Side-chain replacements in a minibinder against a Lactobacillus L,D-TPase domain protein

The target is an L,D-TPase catalytic domain-containing protein from Lactobacillus, possibly a single domain of it.

Target sequence: MSNNGIGNNYIVVSLTDQKLWIYKNGKCVVTLDTIVTGTVETKIAHKNLETPTGVWYIQYKESPSVLKGINDDGSKYSVDVKYWMPFTLTGCGFHDNSWRKNWSKTAYLNDGSYGCVNLKPSDAPKVWNNIEKNEAVIIYK

Starting design, a 64-residue minibinder: MTIEEAFEKVEKLLEEELPELLPTFYFYAELMREAKEKLGVDEEVILYNAGNLYKEIEVAIANQ

In silico complex, binder last:
């Protein structure tokens, strides 16, 4: 059954709950009680690292992958991930995070990601096995 | 505003400010076209998505 015209297979992310659900054929098949999304209260005044709200679409799936970018201090980073599933124009996606220590429900406020949805290593295969290219990703507060 | 006008607005902003994102934008534009034509996604949702793309680009420009 279509949900706001997005089809029957989709992913829902709540930023305020820091939770994720995956729906297949209109039924919830995965619930993740813990994720960490992009940082709301950044230390750099003109930076906005929040995971963007809205309706997005899975662009592709890649396993394994290397995520590269620039830290706030200008230094480069390169991290190995097992699963990479991007959905935004600027490169936000789902990925496992084996190096994150803080998984509290308030982490996203000041100790979150640079925009991606971080998944615990034990949870990432559940997402990988249950989403496909072109499925909707609904992100709301 | 029409879907066409909304996507042209996003494209123009990218051409001016972040042309390296154009290939990804065109991939996304094709996904939106398919969502409307094959899955029957409401035009209102597609317009909302175009607005989200525009805002994401504005954030990226500001973050530079």

All structures and binding effects described here are computed, not measured.

The binder rests on the target through helices 2 and 3. Its Leu14, Leu21, Thr24, Leu53 and Ile57 surround target Leu89, and its Glu56 hydrogen-bonds to the loop carrying that leucine. Binder Tyr28, Leu31 and Met32 lie along the target strand holding Trp56 and Tyr57. Each design below is made from the best design so far and compared with it, and only improvements are carried forward.

1. The replacement p.Glu56Asp shortens a helix 3 glutamate that touches target Trp56 and hydrogen-bonds to target Thr88, Leu89 and Thr90. Predicted affinity for this variant goes down. No reliable binding position emerges. Aspartate keeps the charge but probably lacks the reach to make the same bonds.

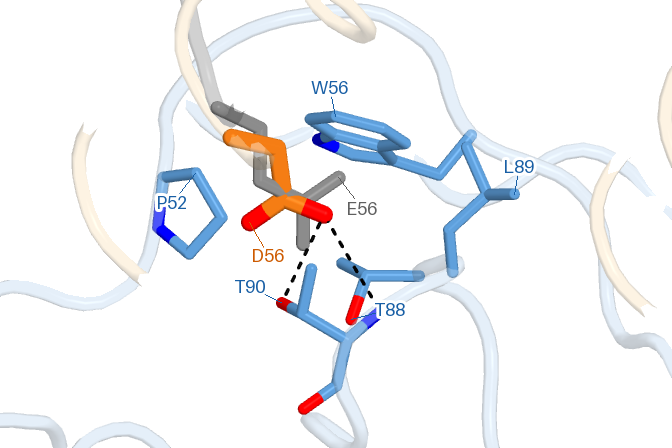
Close-up of p.Glu56Asp, with the old side chain gray, the new one orange, and target residues including Trp56, Thr88 and Thr90 blue. Only one of the repeated predictions is pictured each time, with dashes for its possible hydrogen bonds; only those that persist from model to model count as bonds in the text.

2. In helix 2, p.Met32Pro replaces a methionine that lies against target Tyr57. For this variant, binding is predicted to deteriorate sharply. The binder cannot be placed with confidence. Proline lacks a backbone amide hydrogen and likely distorts the helix.

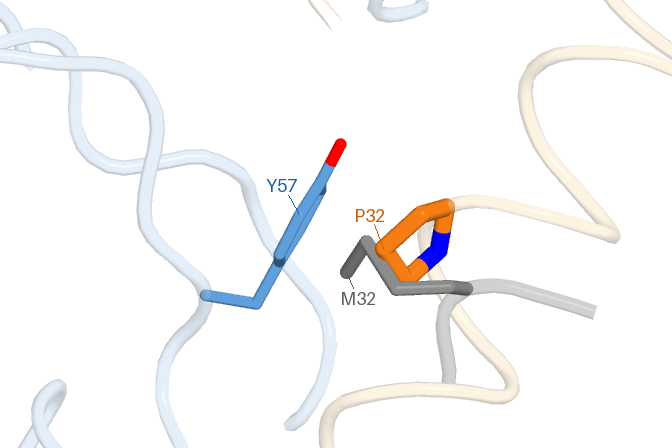
The p.Met32Pro site beside target Tyr57.

3. The replacement p.Thr24Trp puts a large indole where a helix 2 threonine touches target Leu89. With it in place, the target is predicted to be engaged far worse than by the best design so far. The complex is uncertain, but tryptophan may overfill the space around target Leu89.

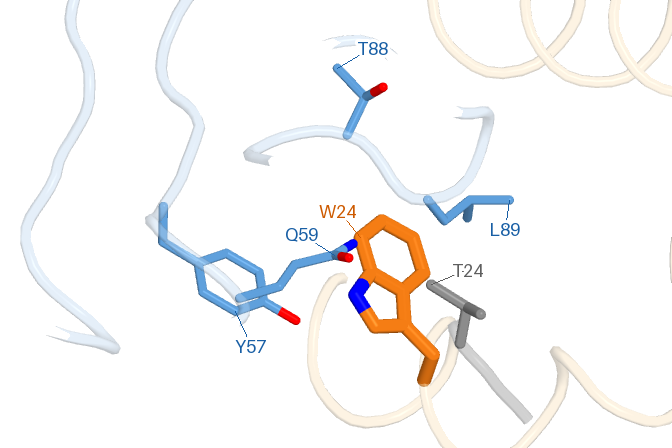
The p.Thr24Trp site with target Tyr57, Gln59, Thr88 and Leu89.

4. In helix 3, p.Asn52Thr changes an asparagine resting against target Trp56. Affinity for the target is expected to decrease. The new contacts are unclear. Threonine branches close to the backbone and may fit beside the target's indole less comfortably.

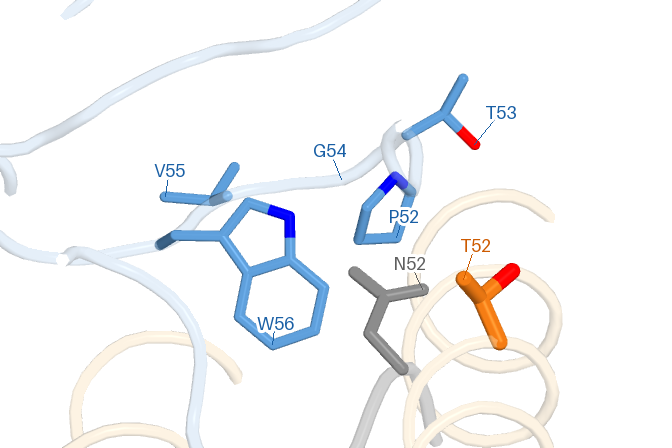
The p.Asn52Thr site with target Pro52 through Trp56.

5. The replacement p.Leu21Gly removes a helix 2 side chain that contacts target Leu89. Following it, the complex shows severely impaired predicted binding. No dependable arrangement is found. Glycine probably both strips away hydrophobic cover and loosens the helix.

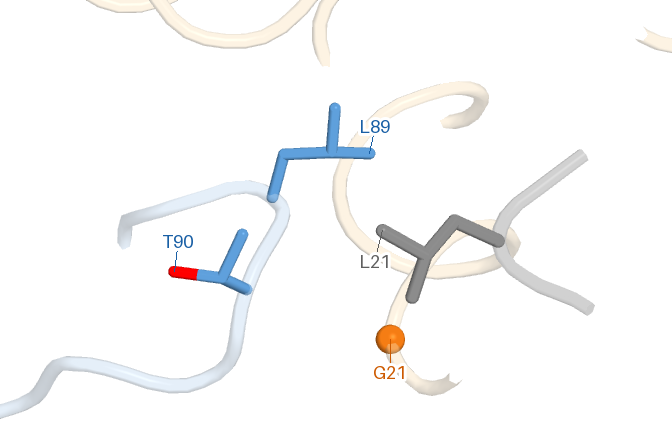
The p.Leu21Gly variant laid onto the earlier design's pose, with target Leu89 and Thr90.

6. In helix 2, p.Phe27Leu exchanges a ring that touches target Gln59 and Lys133 for a smaller aliphatic group. Predicted affinity goes up, and this becomes the best design so far. Leu27 keeps the Gln59 contact, binder Leu31 now reaches both target residues, and binder Asn49 hydrogen-bonds to the backbone of target Val55. Less bulk may let the neighbours settle closer.

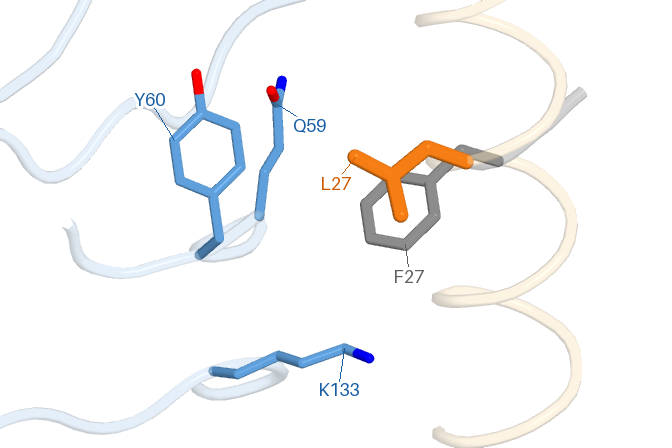
The p.Phe27Leu site with target Gln59, Tyr60 and Lys133.

7. The replacement p.Leu31His alters the helix 2 leucine now lying against target Gln59, Lys133 and Asn134. For this variant, modelled binding deteriorates greatly. Its position on the target is unresolved. Although those target residues have polar tips, their carbon stems may suit leucine better than a polar ring.

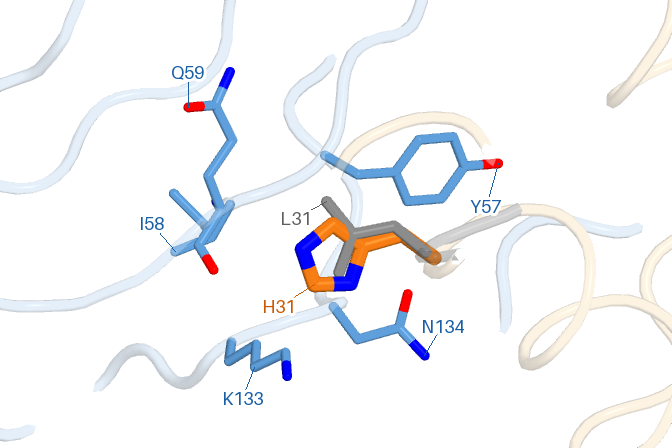
The p.Leu31His variant laid onto the earlier design's pose, near target Gln59, Lys133 and Asn134.

8. Further along helix 2, p.Ala35Lys lengthens a residue that only grazes target Tyr57 and Asn134. With it in place, the target is predicted to be engaged far better than by the best design so far, and Lys35 is kept. The lysine lies against target Tyr57 and hydrogen-bonds to the backbone of target Gly5. The backbone of binder Leu39 also bonds to target Asn3, though some contacts elsewhere lapse. A long carbon stem ending in an amine plausibly serves both an aromatic ring and a carbonyl beyond it.

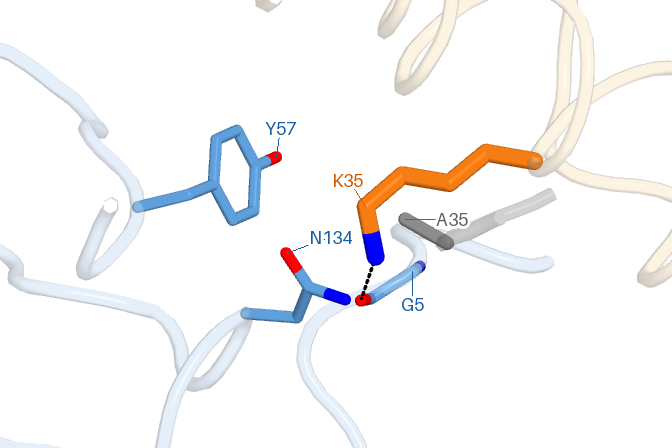
The p.Ala35Lys site with target Gly5, Tyr57 and Asn134.

9. The replacement p.Phe25Leu trims a helix 2 ring that makes only glancing contact with target Leu89. Affinity is expected to decrease steeply. Leu25 is just as peripheral, so its own contacts do not explain the result. Elsewhere contacts come and go, with binder Tyr28 leaving target Trp56, which suggests that the ring may brace the binder's helices.

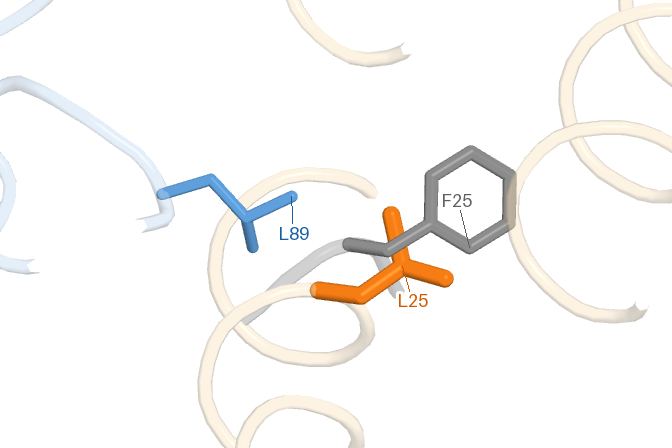
The p.Phe25Leu site beside target Leu89.

10. In p.Lys35Ser, a short hydroxyl side chain replaces the lysine that spans target Tyr57 and Gly5. Following this change, computed binding is strongly impaired. Ser35 still touches Tyr57, but the Gly5 bond disappears, as do backbone bonds from binder Leu39 and Gly40 to target Asn3. Polarity without length appears insufficient.

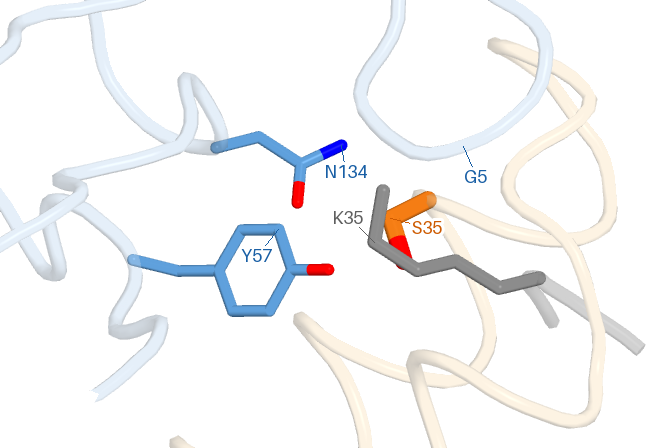
The p.Lys35Ser site with target Gly5, Tyr57 and Asn134.

11. In helix 3, p.Val59Leu enlarges a valine that just brushes target Asn48. Predicted affinity goes down markedly. Leu59 makes fuller contact with Asn48, but binder Asn63 loses its backbone bond to target Lys47, and binder Glu56 leaves target Pro52. The added bulk may push this end of the helix away from the target loop.

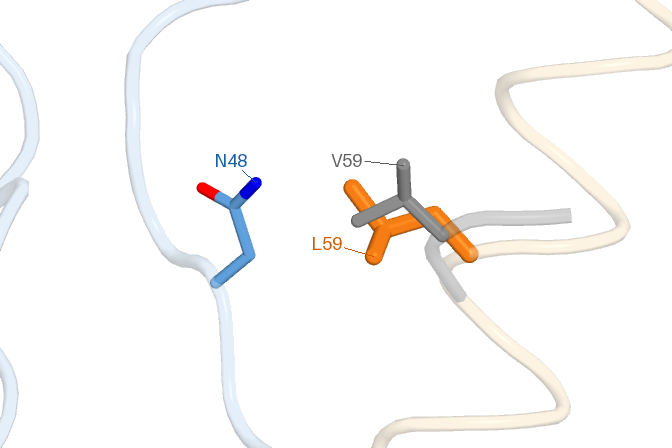
The p.Val59Leu site beside target Asn48.

12. The replacement p.Glu56Pro changes the glutamate that touches target Pro52 and Trp56 and bonds to the target's Thr88–Thr90 loop. Binding is predicted to deteriorate severely. No trustworthy placement results. Proline cannot reproduce those bonds and probably bends helix 3 as well.

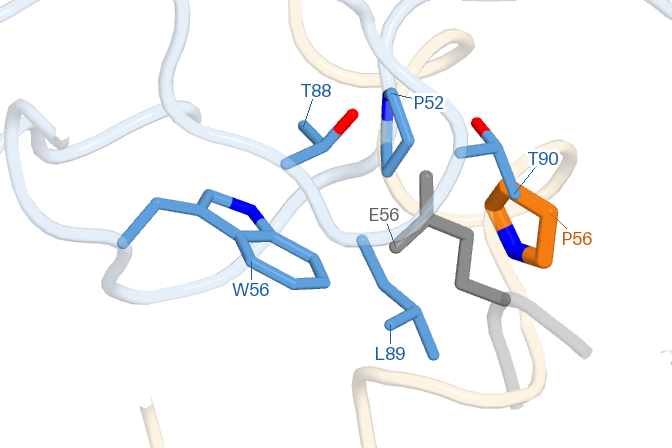
The p.Glu56Pro variant laid onto the earlier design's pose, near target Trp56 and Thr88 through Thr90.

13. At the same loop-bonding glutamate, p.Glu56Leu introduces a hydrophobic side chain. With it in place, predicted engagement of the target is far worse than for the best design so far. The bound geometry is uncertain. Since leucine suits helices, the likelier cause is that nothing takes over the hydrogen bonds to the loop.

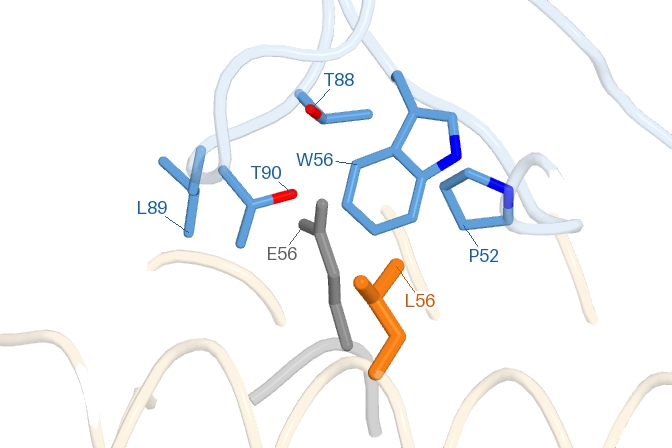
The p.Glu56Leu site with target Pro52, Trp56 and Thr88 through Thr90.

14. In helix 2, p.Tyr28Asp replaces a tyrosine that leans on target Trp56 and hydrogen-bonds to the backbones of target Tyr57 and Phe87. Affinity is expected to decrease greatly. The variant has no well-defined position on the target. Aspartate is probably too short for those bonds and brings charge into a sheltered site.

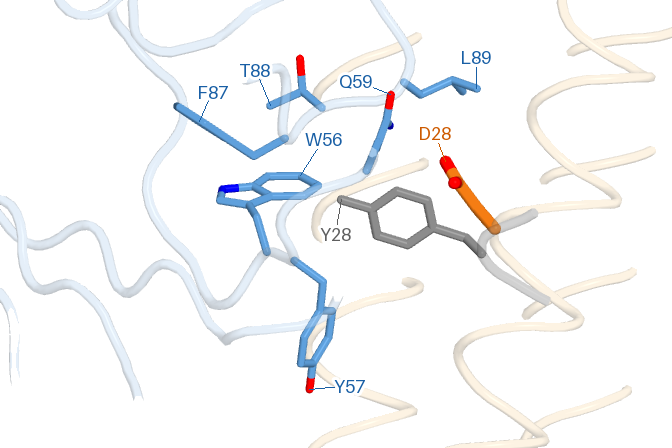
The p.Tyr28Asp site with target Trp56, Tyr57 and Phe87.

15. This design pairs p.Met32Tyr with p.Asn52Glu. The methionine touches target Tyr57, while the asparagine contacts target Trp56 and bonds to the backbone of target Val55. Following both replacements, predicted binding is heavily impaired. New contacts cannot be assigned reliably. Bulk at position 32, charge at position 52, or both could be responsible.

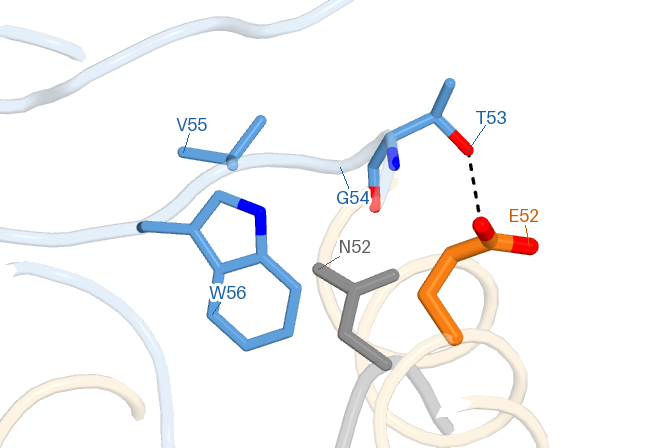
The p.Asn52Glu site with target Thr53 through Trp56.

16. In the loop between helices 2 and 3, p.Val41Tyr replaces a valine touching target Gly5. Predicted affinity for this variant goes down. Tyr41 contacts target Asn3, Gly5 and Tyr57 and bonds to the Gly5 backbone, but binder Gly40 loses its backbone bond to Asn3. Fitting the ring may disturb the loop more than the extra contacts repay.

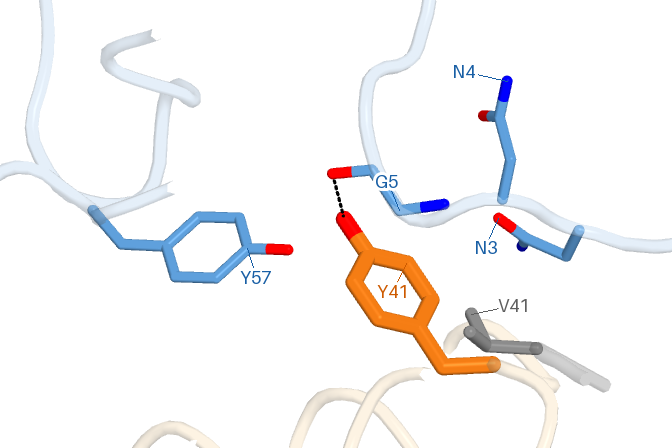
The p.Val41Tyr site with target Asn3, Asn4, Gly5 and Tyr57.

17. In helix 3, p.Leu53Gln and p.Glu56Gln change a leucine touching target Leu89 and the glutamate bonded to that residue's loop. For this variant, binding is predicted to improve, and both replacements are kept. Gln53 contacts target Trp56, Thr88 and Leu89 and bonds to the backbones of target Phe87 and Leu89. Gln56 retains only target Pro52 and Trp56, and binder Leu14 and Leu21 release target Leu89. Position 53 seems to take over bonding to the loop, although neither replacement is tested alone.

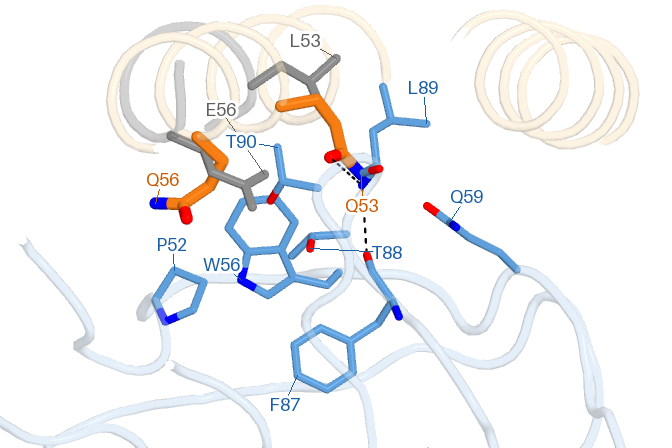
The p.Leu53Gln and p.Glu56Gln sites with target Pro52, Trp56 and Phe87 through Thr90.

18. This design combines p.Met32Ile and p.Lys35Gly. Both old residues touch target Tyr57, and the lysine by now also bonds to the backbone of target Asn134. With both in place, the target is predicted to be engaged far worse than by the best design so far. Ile32 still meets Tyr57, but Gly35 scarcely reaches Asn134. The binder shifts, and its Leu39 and Gly40 lose their bonds to target Asn3. Losing lysine is a plausible cause, given design 10, but isoleucine may contribute.

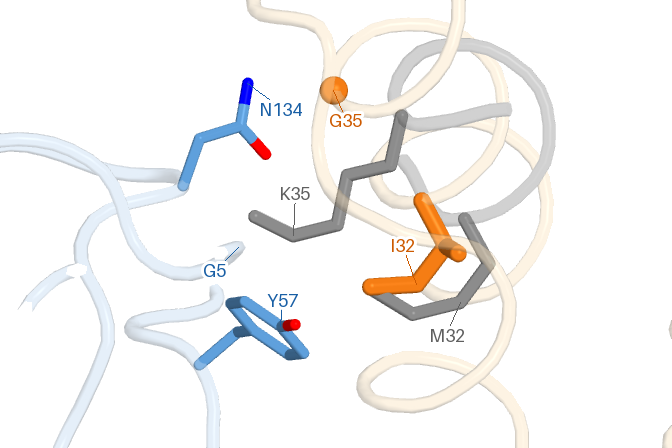
The p.Met32Ile and p.Lys35Gly sites with target Gly5, Tyr57 and Asn134.

The best design overall is design 17, which carries p.Phe27Leu, p.Ala35Lys, p.Leu53Gln and p.Glu56Gln. It is predicted to bind far better than the starting design, and its interface is modelled with confidence.

Final sequence: MTIEEAFEKVEKLLEEELPELLPTFYLYAELMREKKEKLGVDEEVILYNAGNQYKQIEVAIANQ

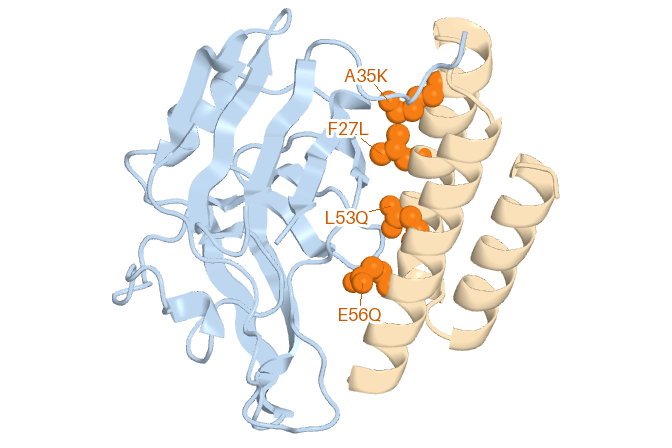
The whole final complex, with the target pale blue, the binder pale orange, and side chains that differ from the start as orange spheres.

The predictions favor a binder that both covers target Leu89 and hydrogen-bonds to the loop around it. Binder Thr24, Phe25 and Tyr28 supply the cover, with Leu21 and Ile57 against neighbouring target Thr90. The bonds appear to need a long polar side chain on helix 3: Glu56 serves, and Gln53 paired with Gln56 is predicted to do better.

Around target Tyr57, Gln59 and Asn134, the predictions favor leucines at binder positions 27 and 31, methionine at 32, and a long hydrogen-bond donor, lysine, at 35. They also favor keeping binder Asn52 against target Trp56, and compact valines at positions 41 and 59, where larger residues gain contacts but cost nearby backbone bonds.

They argue against proline or glycine in the contacting helices, a bulky ring at position 24, shorter side chains at 25, 28 or 35, histidine at 31, and giving up the hydrogen bonds of Glu56 with no other residue to hold the target loop.